Scientist: The target is 2-C-methyl-D-erythritol 2,4-cyclodiphosphate synthase from the PVC group, and these are the two chains.

Target sequence: MYVGIGYDIHRFVKDRKLILGGISFDHHSGLSGHSDADVVLHAIGDAILGAASLGDIGELFPDTDDKWKGISSQILLNKIMELVGEKGLHVNNVDVVFISQEPKISKQKKDMEKRISELLMVEPERVNVKATTNEGMDSIGRSESAAAQAVVTLTNNSKRS
Starting binder: DEEESFNEAAFAAFMRDLAKMSIEKQIKFLETFIKYTVDMIKDVLEDPDPLSELALEFLESLARRLVRLLRAYARVLRRRRRRRRRRGRRRRR

Structure prediction before any mutation:
Amino acid sequence: MYVGIGYDIHRFVKDRKLILGGISFDHHSGLSGHSDADVVLHAIGDAILGAASLGDIGELFPDTDDKWKGISSQILLNKIMELVGEKGLHVNNVDVVFISQEPKISKQKKDMEKRISELLMVEPERVNVKATTNEGMDSIGRSESAAAQAVVTLTNNSKRS
Amino acid sequence: DEEESFNEAAFAAFMRDLAKMSIEKQIKFLETFIKYTVDMIKDVLEDPDPLSELALEFLESLARRLVRLLRAYARVLRRRRRRRRRRGRRRRR
Repeated sequence: MYVGIGYDIHRFVKDRKLILGGISFDHHSGLSGHSDADVVLHAIGDAILGAASLGDIGELFPDTDDKWKGISSQILLNKIMELVGEKGLHVNNVDVVFISQEPKISKQKKDMEKRISELLMVEPERVNVKATTNEGMDSIGRSESAAAQAVVTLTNNSKRS
Repeated sequence: DEEESFNEAAFAAFMRDLAKMSIEKQIKFLETFIKYTVDMIKDVLEDPDPLSELALEFLESLARRLVRLLRAYARVLRRRRRRRRRRGRRRRR
């Protein structure tokens, strides 16, 4: 059993689409970035890479390389899954916290868990999505940014008795 | 040749988890995963940007996943049909 942690934060930008955990949200602002800025999937991706000792997203998928520029978070995550699979590992379970004053995600939590479980090829019960505010503190507390933190476990592909 | 190991172990582990469930729950999960895989294919194809080499690689992996899911689905549906025929083959009086 291998464990990794990931963290990602992005600034809110008015009139940009908000995508979290692969789900579109009806919100007045989205997150800035070179991709669709899905902070939840990015945190999960970094956690997976960390658990596999493959570094982080910035090392493997530098935005200075035109190949990765503007790539959707789902395609990026699929590439991470391929790299981890080549190391003989696959995802066991995921726990994610979305850290933001807004939007509230309680109505979409199950849809996010289902989308993430499908992306990672695990049953939905292996994925948990939760949220908290930053208690009004810092850029997150001022509704200027949102963050996500993920913990992932990986297990070996091969079975040995 | 191309790596045939695209998450083969992940898919195998997923199928082992499914096999522990009732036939009805297996059917439900397979239908859900097939739908999401189709939705992901549609999302990539409907992107207004030109298809990149990475997007094409992703489509290929999704297509392989879809074929595997559909084959599993057909097998589970046949198992349910055989069980229903056994339960209902005798006439009621």

Colleague: Structures and outcomes alike are computed, the outcomes from scores of the modelled interface; nothing here was measured at the bench.

Scientist: The first mutant is A13T/R16W, both in the binder's helix 1. How does it fare?

Colleague: It is predicted to bind more weakly, so the starting design remains the best design so far. A13 rests against the target's H90, and R16 sits near K159, a like charge. The model finds no reliable placement for the mutant, so its new contacts are unknown. Threonine is bulkier than alanine and may crowd H90, but the two substitutions can't be separated.

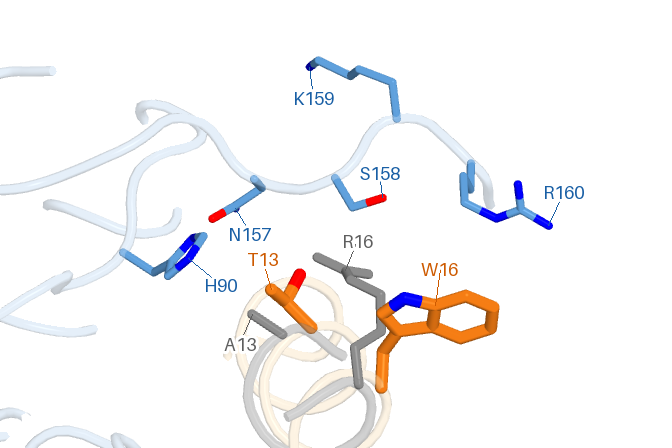
Close-up of A13T/R16W with target residues H90, N157, S158, K159 and R160; the old side chains are gray, the new ones orange and the target's residues blue. The close-ups each come from a single predicted structure, whose polar contacts are dashed; the discussion ignores those that don't recur across predictions.

Scientist: Next is D43L/F58M, in helices 2 and 3.

Colleague: The modelled interface deteriorates, and neither substitution is kept. In the best design so far, F58 lies against the target's I75 and N78, while D43 only grazes Q74 and R115. Again the mutant has no dependable pose. Methionine is still nonpolar but lacks the aromatic ring, which may cost contact with I75; D43L could also contribute.

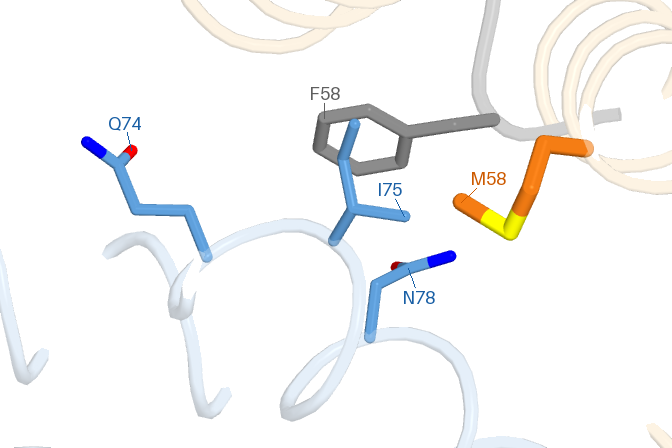
Close-up of F58M with target residues Q74, I75 and N78.

Scientist: And F6Y/D17L/K25E? That is one change in the N-terminal loop, one in helix 1 and one in helix 2.

Colleague: This mutant is predicted to bind much more weakly, and the starting design still stands. F6 touches the target's E82. D17 forms a salt bridge with R126 but also sits near E123, which shares its negative charge. K25 has no steady contact. The mutant's own pose is unreliable. Uncharged leucine can't pair with R126, which may be part of the loss, though any of the three could matter.

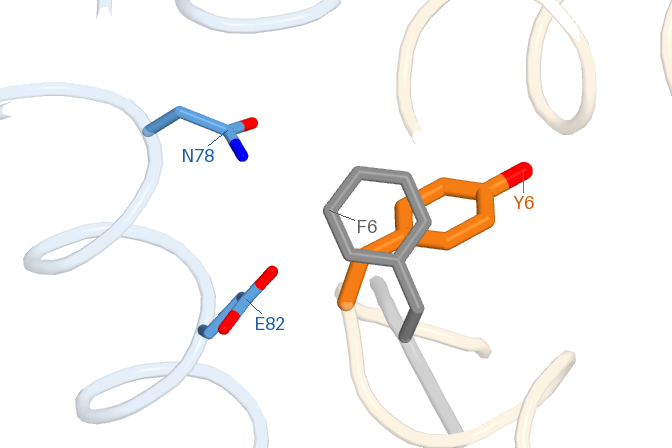
Close-up of F6Y with target residues N78 and E82.

Scientist: What about N7D/F33W/L54K?

Colleague: The modelled interface deteriorates sharply, and nothing carries forward. N7 contacts the target's M81, F33 covers E118 and M121, and L54 nestles among K67, W68 and I71. No trustworthy pose shows what replaces those contacts. One likely problem is L54K, which puts a positive charge beside the target's K67, but the trial doesn't isolate it.

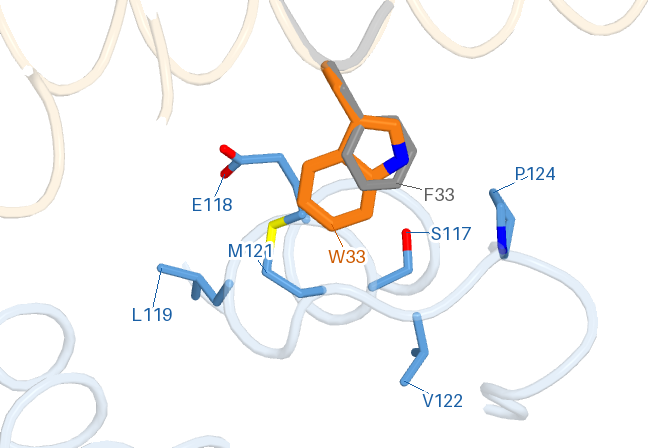
Close-up of F33W, the mutant laid onto the earlier design's pose, with target residues S117, E118, L119, M121, V122 and P124.

Scientist: L54 comes up again in L54F/R65P, both in helix 3.

Colleague: Much weaker binding is predicted, so L54 and R65 both stay. R65's side chain hydrogen-bonds to the backbone of the target's E118 and also touches M121; L54 has the same K67, W68 and I71 contacts as before. The mutant's placement is uncertain. Proline has no charge to offer near E118, a plausible reason for some of the drop. Whether phenylalanine at 54 also hurts is left open.

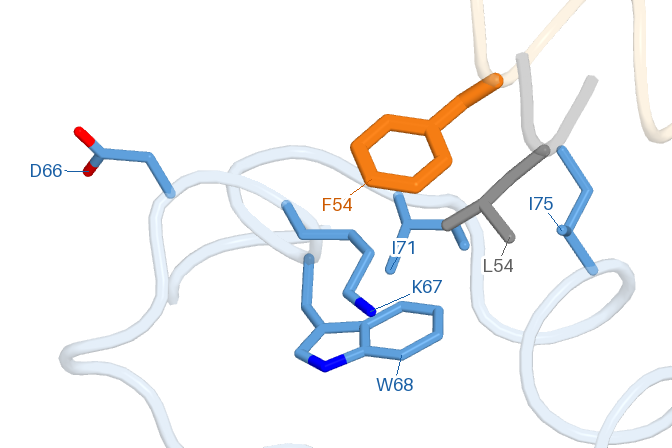
Close-up of L54F with target residues D66, K67, W68, I71 and I75.

Scientist: D17R/M40D reverses the charge at one position and introduces a charge at the other. What does that do?

Colleague: It is predicted to bind much more tightly, and it becomes the best design so far. The old D17 paired with the target's R126 but sat close to E123. R17 now forms a salt bridge with E123, and its side chain hydrogen-bonds to the backbone of M121, at the price of lying near R126. M40 made only faint contacts; D40 forms a salt bridge with R115, though E118 is a like charge nearby. The gain probably reflects better charge matching, with the credit shared between the two.

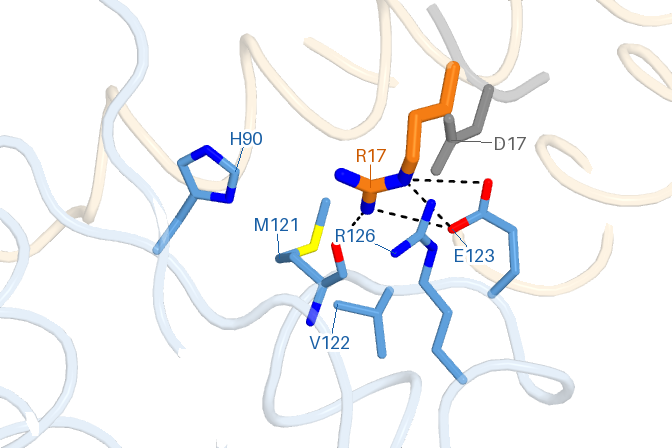
Close-up of D17R with target residues H90, M121, V122, E123 and R126.

Scientist: Building on D17R/M40D, the next mutant is F6M/F33H.

Colleague: The modelled interface becomes far worse, so both phenylalanines are retained. F6 had only a light contact with the target's E82; M6 instead meets G85 and E86. F33 touched S117, E118 and M121, and H33 keeps only E118. The backbone hydrogen bond from A9 to N157 also disappears. Methionine gives up the aromatic ring and lands beside a charged residue, which may hurt, but F33H is equally a suspect here.

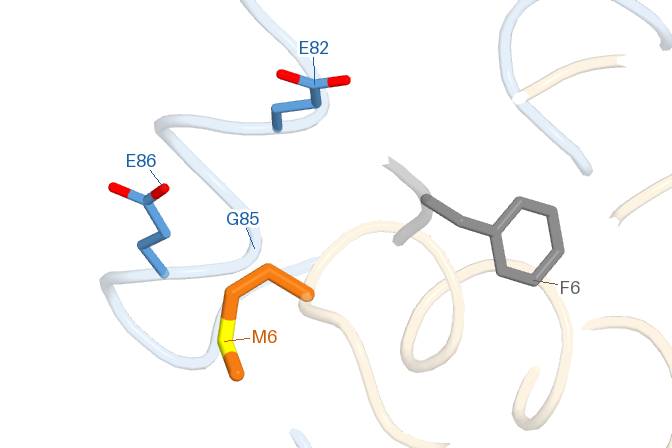
Close-up of F6M, the old binder laid onto the new pose, with target residues E82, G85 and E86.

Scientist: How about E2P/A9V/Y36F?

Colleague: The prediction is essentially level, and the best design so far is unchanged. Position 2 has no steady contact before or after. V9 keeps the backbone hydrogen bond to the target's N157 and adds contacts with G88, L89 and H90. F36 still lies against K114 and E118, as Y36 did. That suggests the tyrosine's hydroxyl contributes little there.

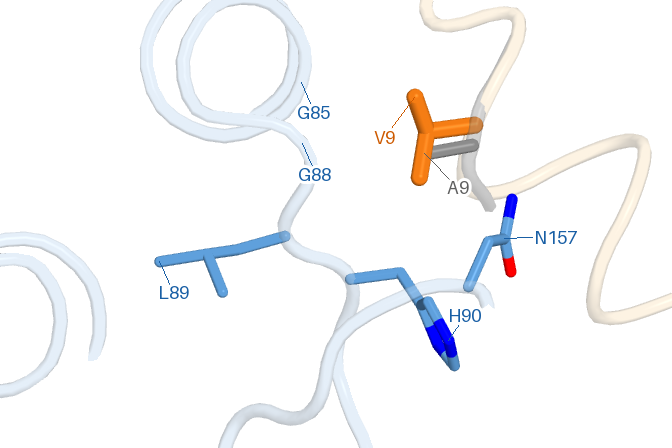
Close-up of A9V with target residues G85, G88, L89, H90 and N157.

Scientist: Then E2P/F6M/K25R, which reuses two earlier substitutions.

Colleague: Far weaker binding is predicted, and none of the three is adopted. M6 moves from its light touch on the target's E82 to E86. R25 gains a salt bridge with E125, where K25 had no steady partner. Meanwhile A9 loses its backbone hydrogen bond to N157, A13 its contact with H90, and R17 its contact with R126. E2P was part of a neutral mutant, so suspicion falls on F6M or K25R. The new charge pair evidently doesn't make up for the losses.

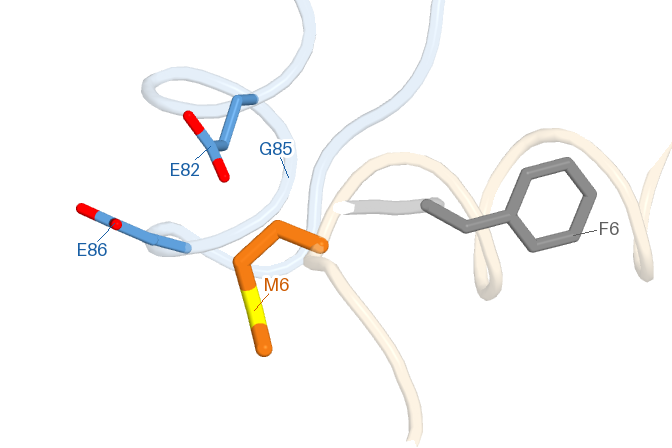
Close-up of F6M, the old binder laid onto the new pose, with target residues E82, G85 and E86.

Scientist: Position 9 changes again in E2Y/A9N.

Colleague: The mutant is predicted to bind more weakly, so A9 stays. N9 touches the target's N157 but no longer makes the backbone hydrogen bond to it. Y2 reaches nothing steady, and Y36 picks up a contact with R115. These small exchanges don't clearly explain the result.

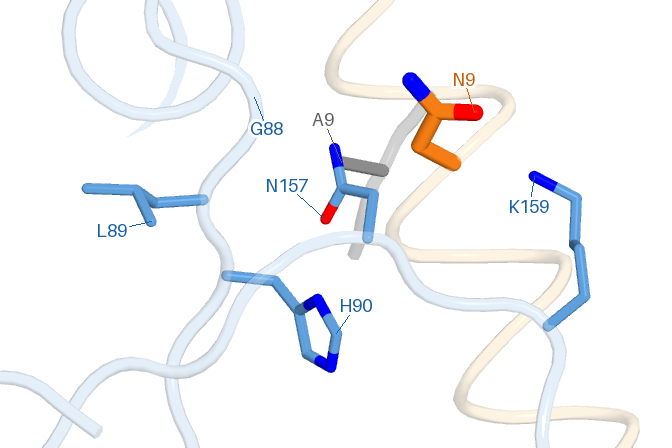
Close-up of A9N with target residues G88, L89, H90, N157 and K159.

Scientist: And E4Y/A13M/R17L, which alters the arginine introduced earlier?

Colleague: The modelled interface deteriorates badly, and R17 is kept. E4 only brushes the target's E82, A13 sits against H90, and R17 holds its salt bridge with E123 and its hydrogen bond to the backbone of M121. The mutant's pose can't be trusted. Leucine can make neither of R17's polar contacts, a probable cause of some of the loss, but the other two substitutions may add to it.

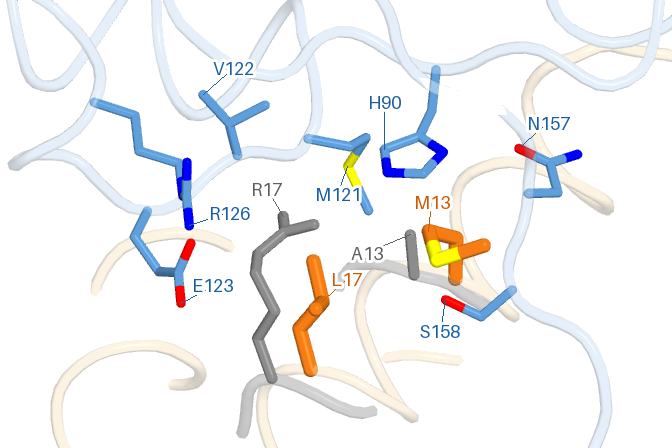
Close-up of R17L and A13M with target residues H90, M121, V122, E123, R126, N157 and S158.

Scientist: What happens with A12E/Y36V?

Colleague: Almost nothing changes in the prediction, so the best design so far holds its place. A12's slight contact with the target's N157 vanishes. V36 keeps E118 but loses K114. Elsewhere, R65 trades its salt bridge with E118 for a hydrogen bond to N78, and D40 is no longer close to E118. A smaller nonpolar side chain seems tolerable at 36, perhaps because these shifts offset one another.

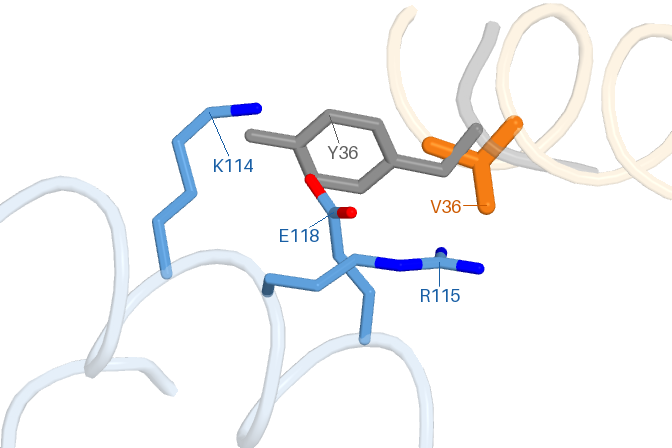
Close-up of Y36V with target residues K114, R115 and E118.

Scientist: Next, A9F/F14Q, both in helix 1.

Colleague: It is predicted to bind much more weakly, and both original residues remain. F9 touches the target's N157 and K159 but loses the backbone hydrogen bond to N157. Q14 still meets M121, and its side chain hydrogen-bonds to the backbone of V122. However, F11 loses M121, R17 loses its hydrogen bond to M121's backbone, and F58 loses Q74. Phenylalanine is much larger than alanine and may disturb the fit, though F14Q could be responsible too.

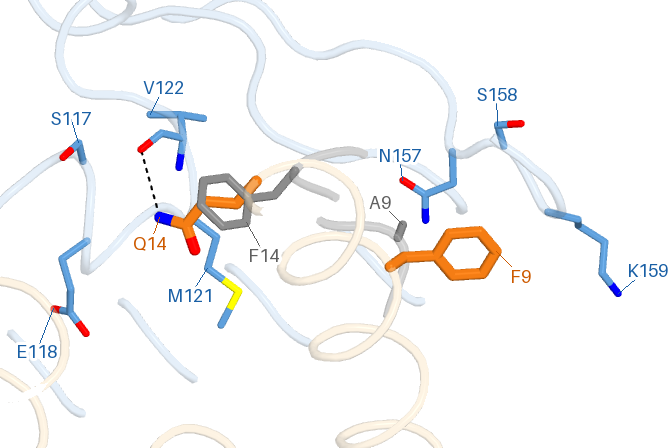
Close-up of A9F/F14Q with target residues S117, E118, M121, V122, N157, S158 and K159.

Scientist: E4N/A12T/L54D puts an acid at position 54. The outcome?

Colleague: The modelled interface deteriorates, so L54 survives. D54 forms a salt bridge with the target's K79 but abandons K67, W68 and I71. N4 and T12 make only faint contacts, much like the residues they replace. The likeliest inference is that one charge pair doesn't repay the lost nonpolar contact, though the other substitutions aren't excluded.

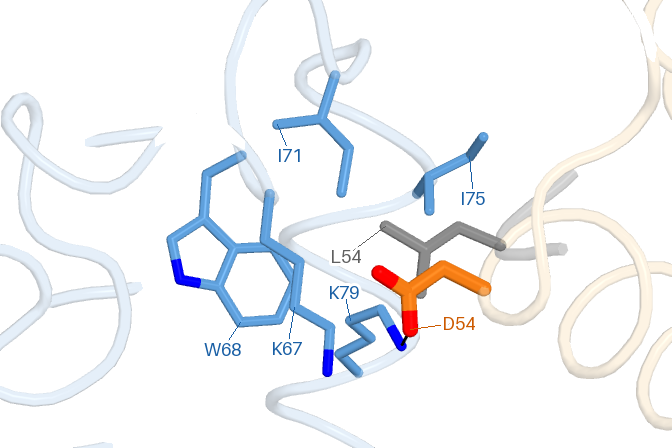
Close-up of L54D with target residues K67, W68, I71, I75 and K79.

Scientist: And E2K/R65E?

Colleague: Weaker binding is predicted, and R65 stays. Its side chain had both a salt bridge with the target's E118 and a hydrogen bond to that residue's backbone, plus contact with M121. E65 instead faces E118 with a like charge. That repulsion is the probable problem, since K2 merely grazes E86. New contacts from A9 to N157, F14 to E123 and Y36 to R115 don't rescue the mutant.

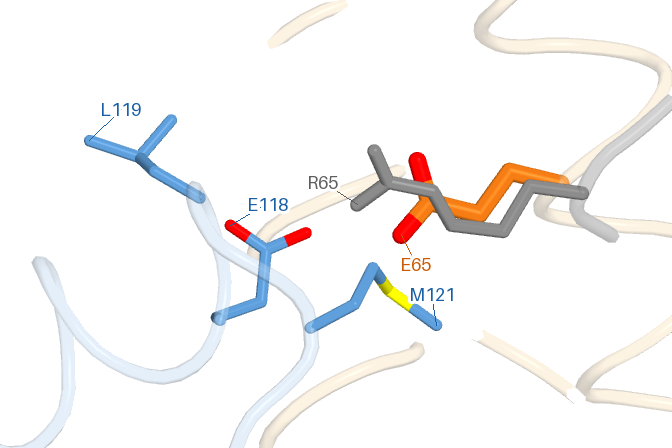
Close-up of R65E with target residues E118, L119 and M121.

Scientist: Now L54M/A55T/R65K, all in helix 3.

Colleague: It is predicted to bind more tightly, and all three substitutions enter the best design so far. M54 keeps the target's K67, W68 and I71. K65 keeps the salt bridge with E118 and the hydrogen bond to its backbone, but gives up M121. T55 loses a faint contact with I75. Y36 gains R115, and S61 gains a hydrogen bond to N78. The substitutions preserve the nonpolar and positive character of positions 54 and 65, but the contacts don't show which one brings the gain.

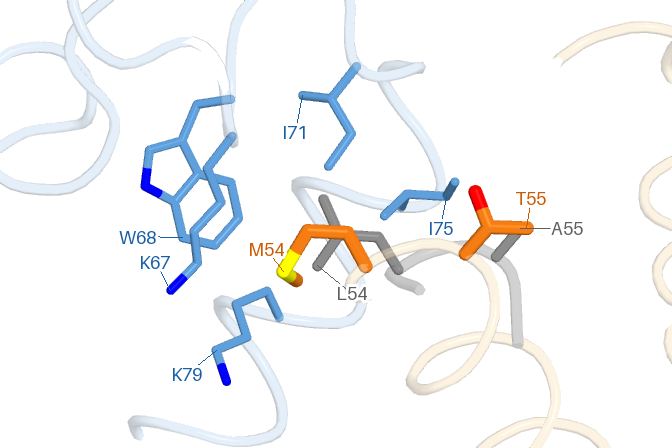
Close-up of L54M/A55T with target residues K67, W68, I71, I75 and K79.

Scientist: On that new background, what does K28E/F33H do?

Colleague: The predicted binding is practically unchanged, and neither substitution is carried forward. Position 28 has no steady contact either way. F33 touches only the target's E118 in this background, and H33 does the same. That makes F6M the stronger suspect in the earlier F6M/F33H mutant, although the background has changed since.

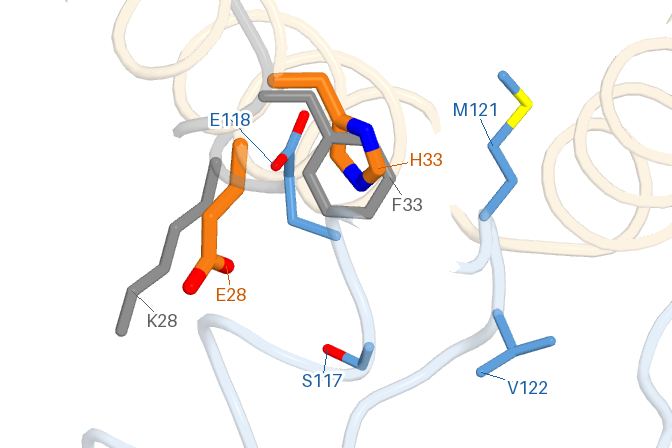
Close-up of F33H/K28E with target residues S117, E118, M121 and V122.

Scientist: And F6L/F33G?

Colleague: The modelled interface deteriorates severely, so F6 and F33 stay. The whole pose shifts. L6 leaves the target's M121 for E86, and G33 only skims E118. N7 loses its hydrogen bond to the backbone of M81, A9 loses G88, and A13 loses H90. New contacts from F29 to S117 and M54 to K79 don't compensate, and E3 ends up near E82, a like charge. Glycine has no side chain to fill F33's place, which may contribute alongside F6L.

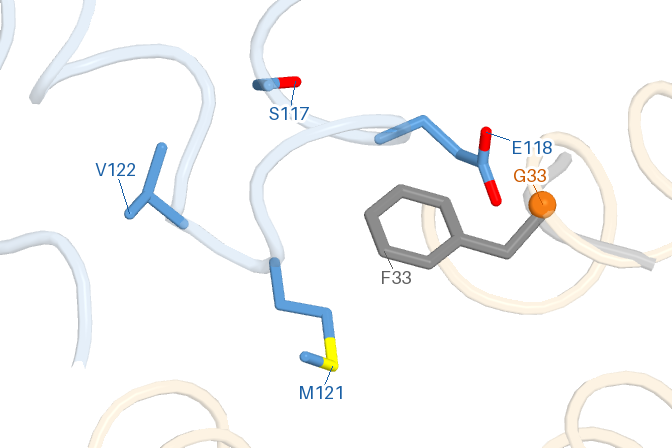
Close-up of F33G with target residues S117, E118, M121 and V122.

Scientist: Which design is best overall?

Colleague: The one carrying D17R/M40D and L54M/A55T/R65K. It is predicted to bind much more tightly than the start, with a confidently modelled interface.

Final design: DEEESFNEAAFAAFMRRLAKMSIEKQIKFLETFIKYTVDDIKDVLEDPDPLSEMTLEFLESLARKLVRLLRAYARVLRRRRRRRRRRGRRRRR

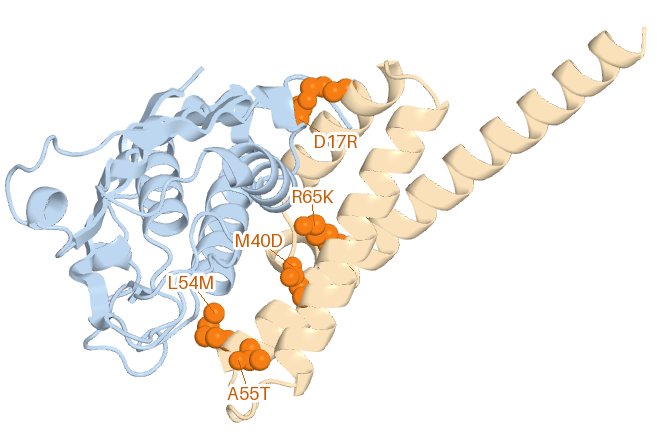
The whole final complex, with the target pale blue, the binder pale orange and the side chains that differ from the start shown as orange spheres.

Scientist: So what does this target want from a binder?

Colleague: The predictions favor charges matched to the target's own. Position 17 wants a positive side chain for E123, and 65 wants arginine or lysine for E118; glutamate there probably repels. An acid at 40 can pair with R115, though its share of the gain is unresolved.

Nonpolar contact matters as much. Position 54 suits leucine or methionine against K67, W68 and I71, while mutants with lysine, aspartate or phenylalanine there all fared worse. F6 is best left alone: every mutant with tyrosine, methionine or leucine at that position fell sharply, always alongside other substitutions. F11 and F14 cover M121, and F58 covers I75 and N78; keeping those aromatics is the cautious choice.

Along helix 1, small residues look safest. Position 9 accepts valine, but mutants with asparagine or phenylalanine lost ground, as did those with threonine or methionine at 13. Helix 2 is more forgiving: 36 tolerates phenylalanine or valine, and 33 tolerates histidine in the later background, while tryptophan and glycine appeared only in much weaker mutants.

What to avoid is a like charge facing E118 or E123, or a new salt bridge bought by giving up nonpolar contact.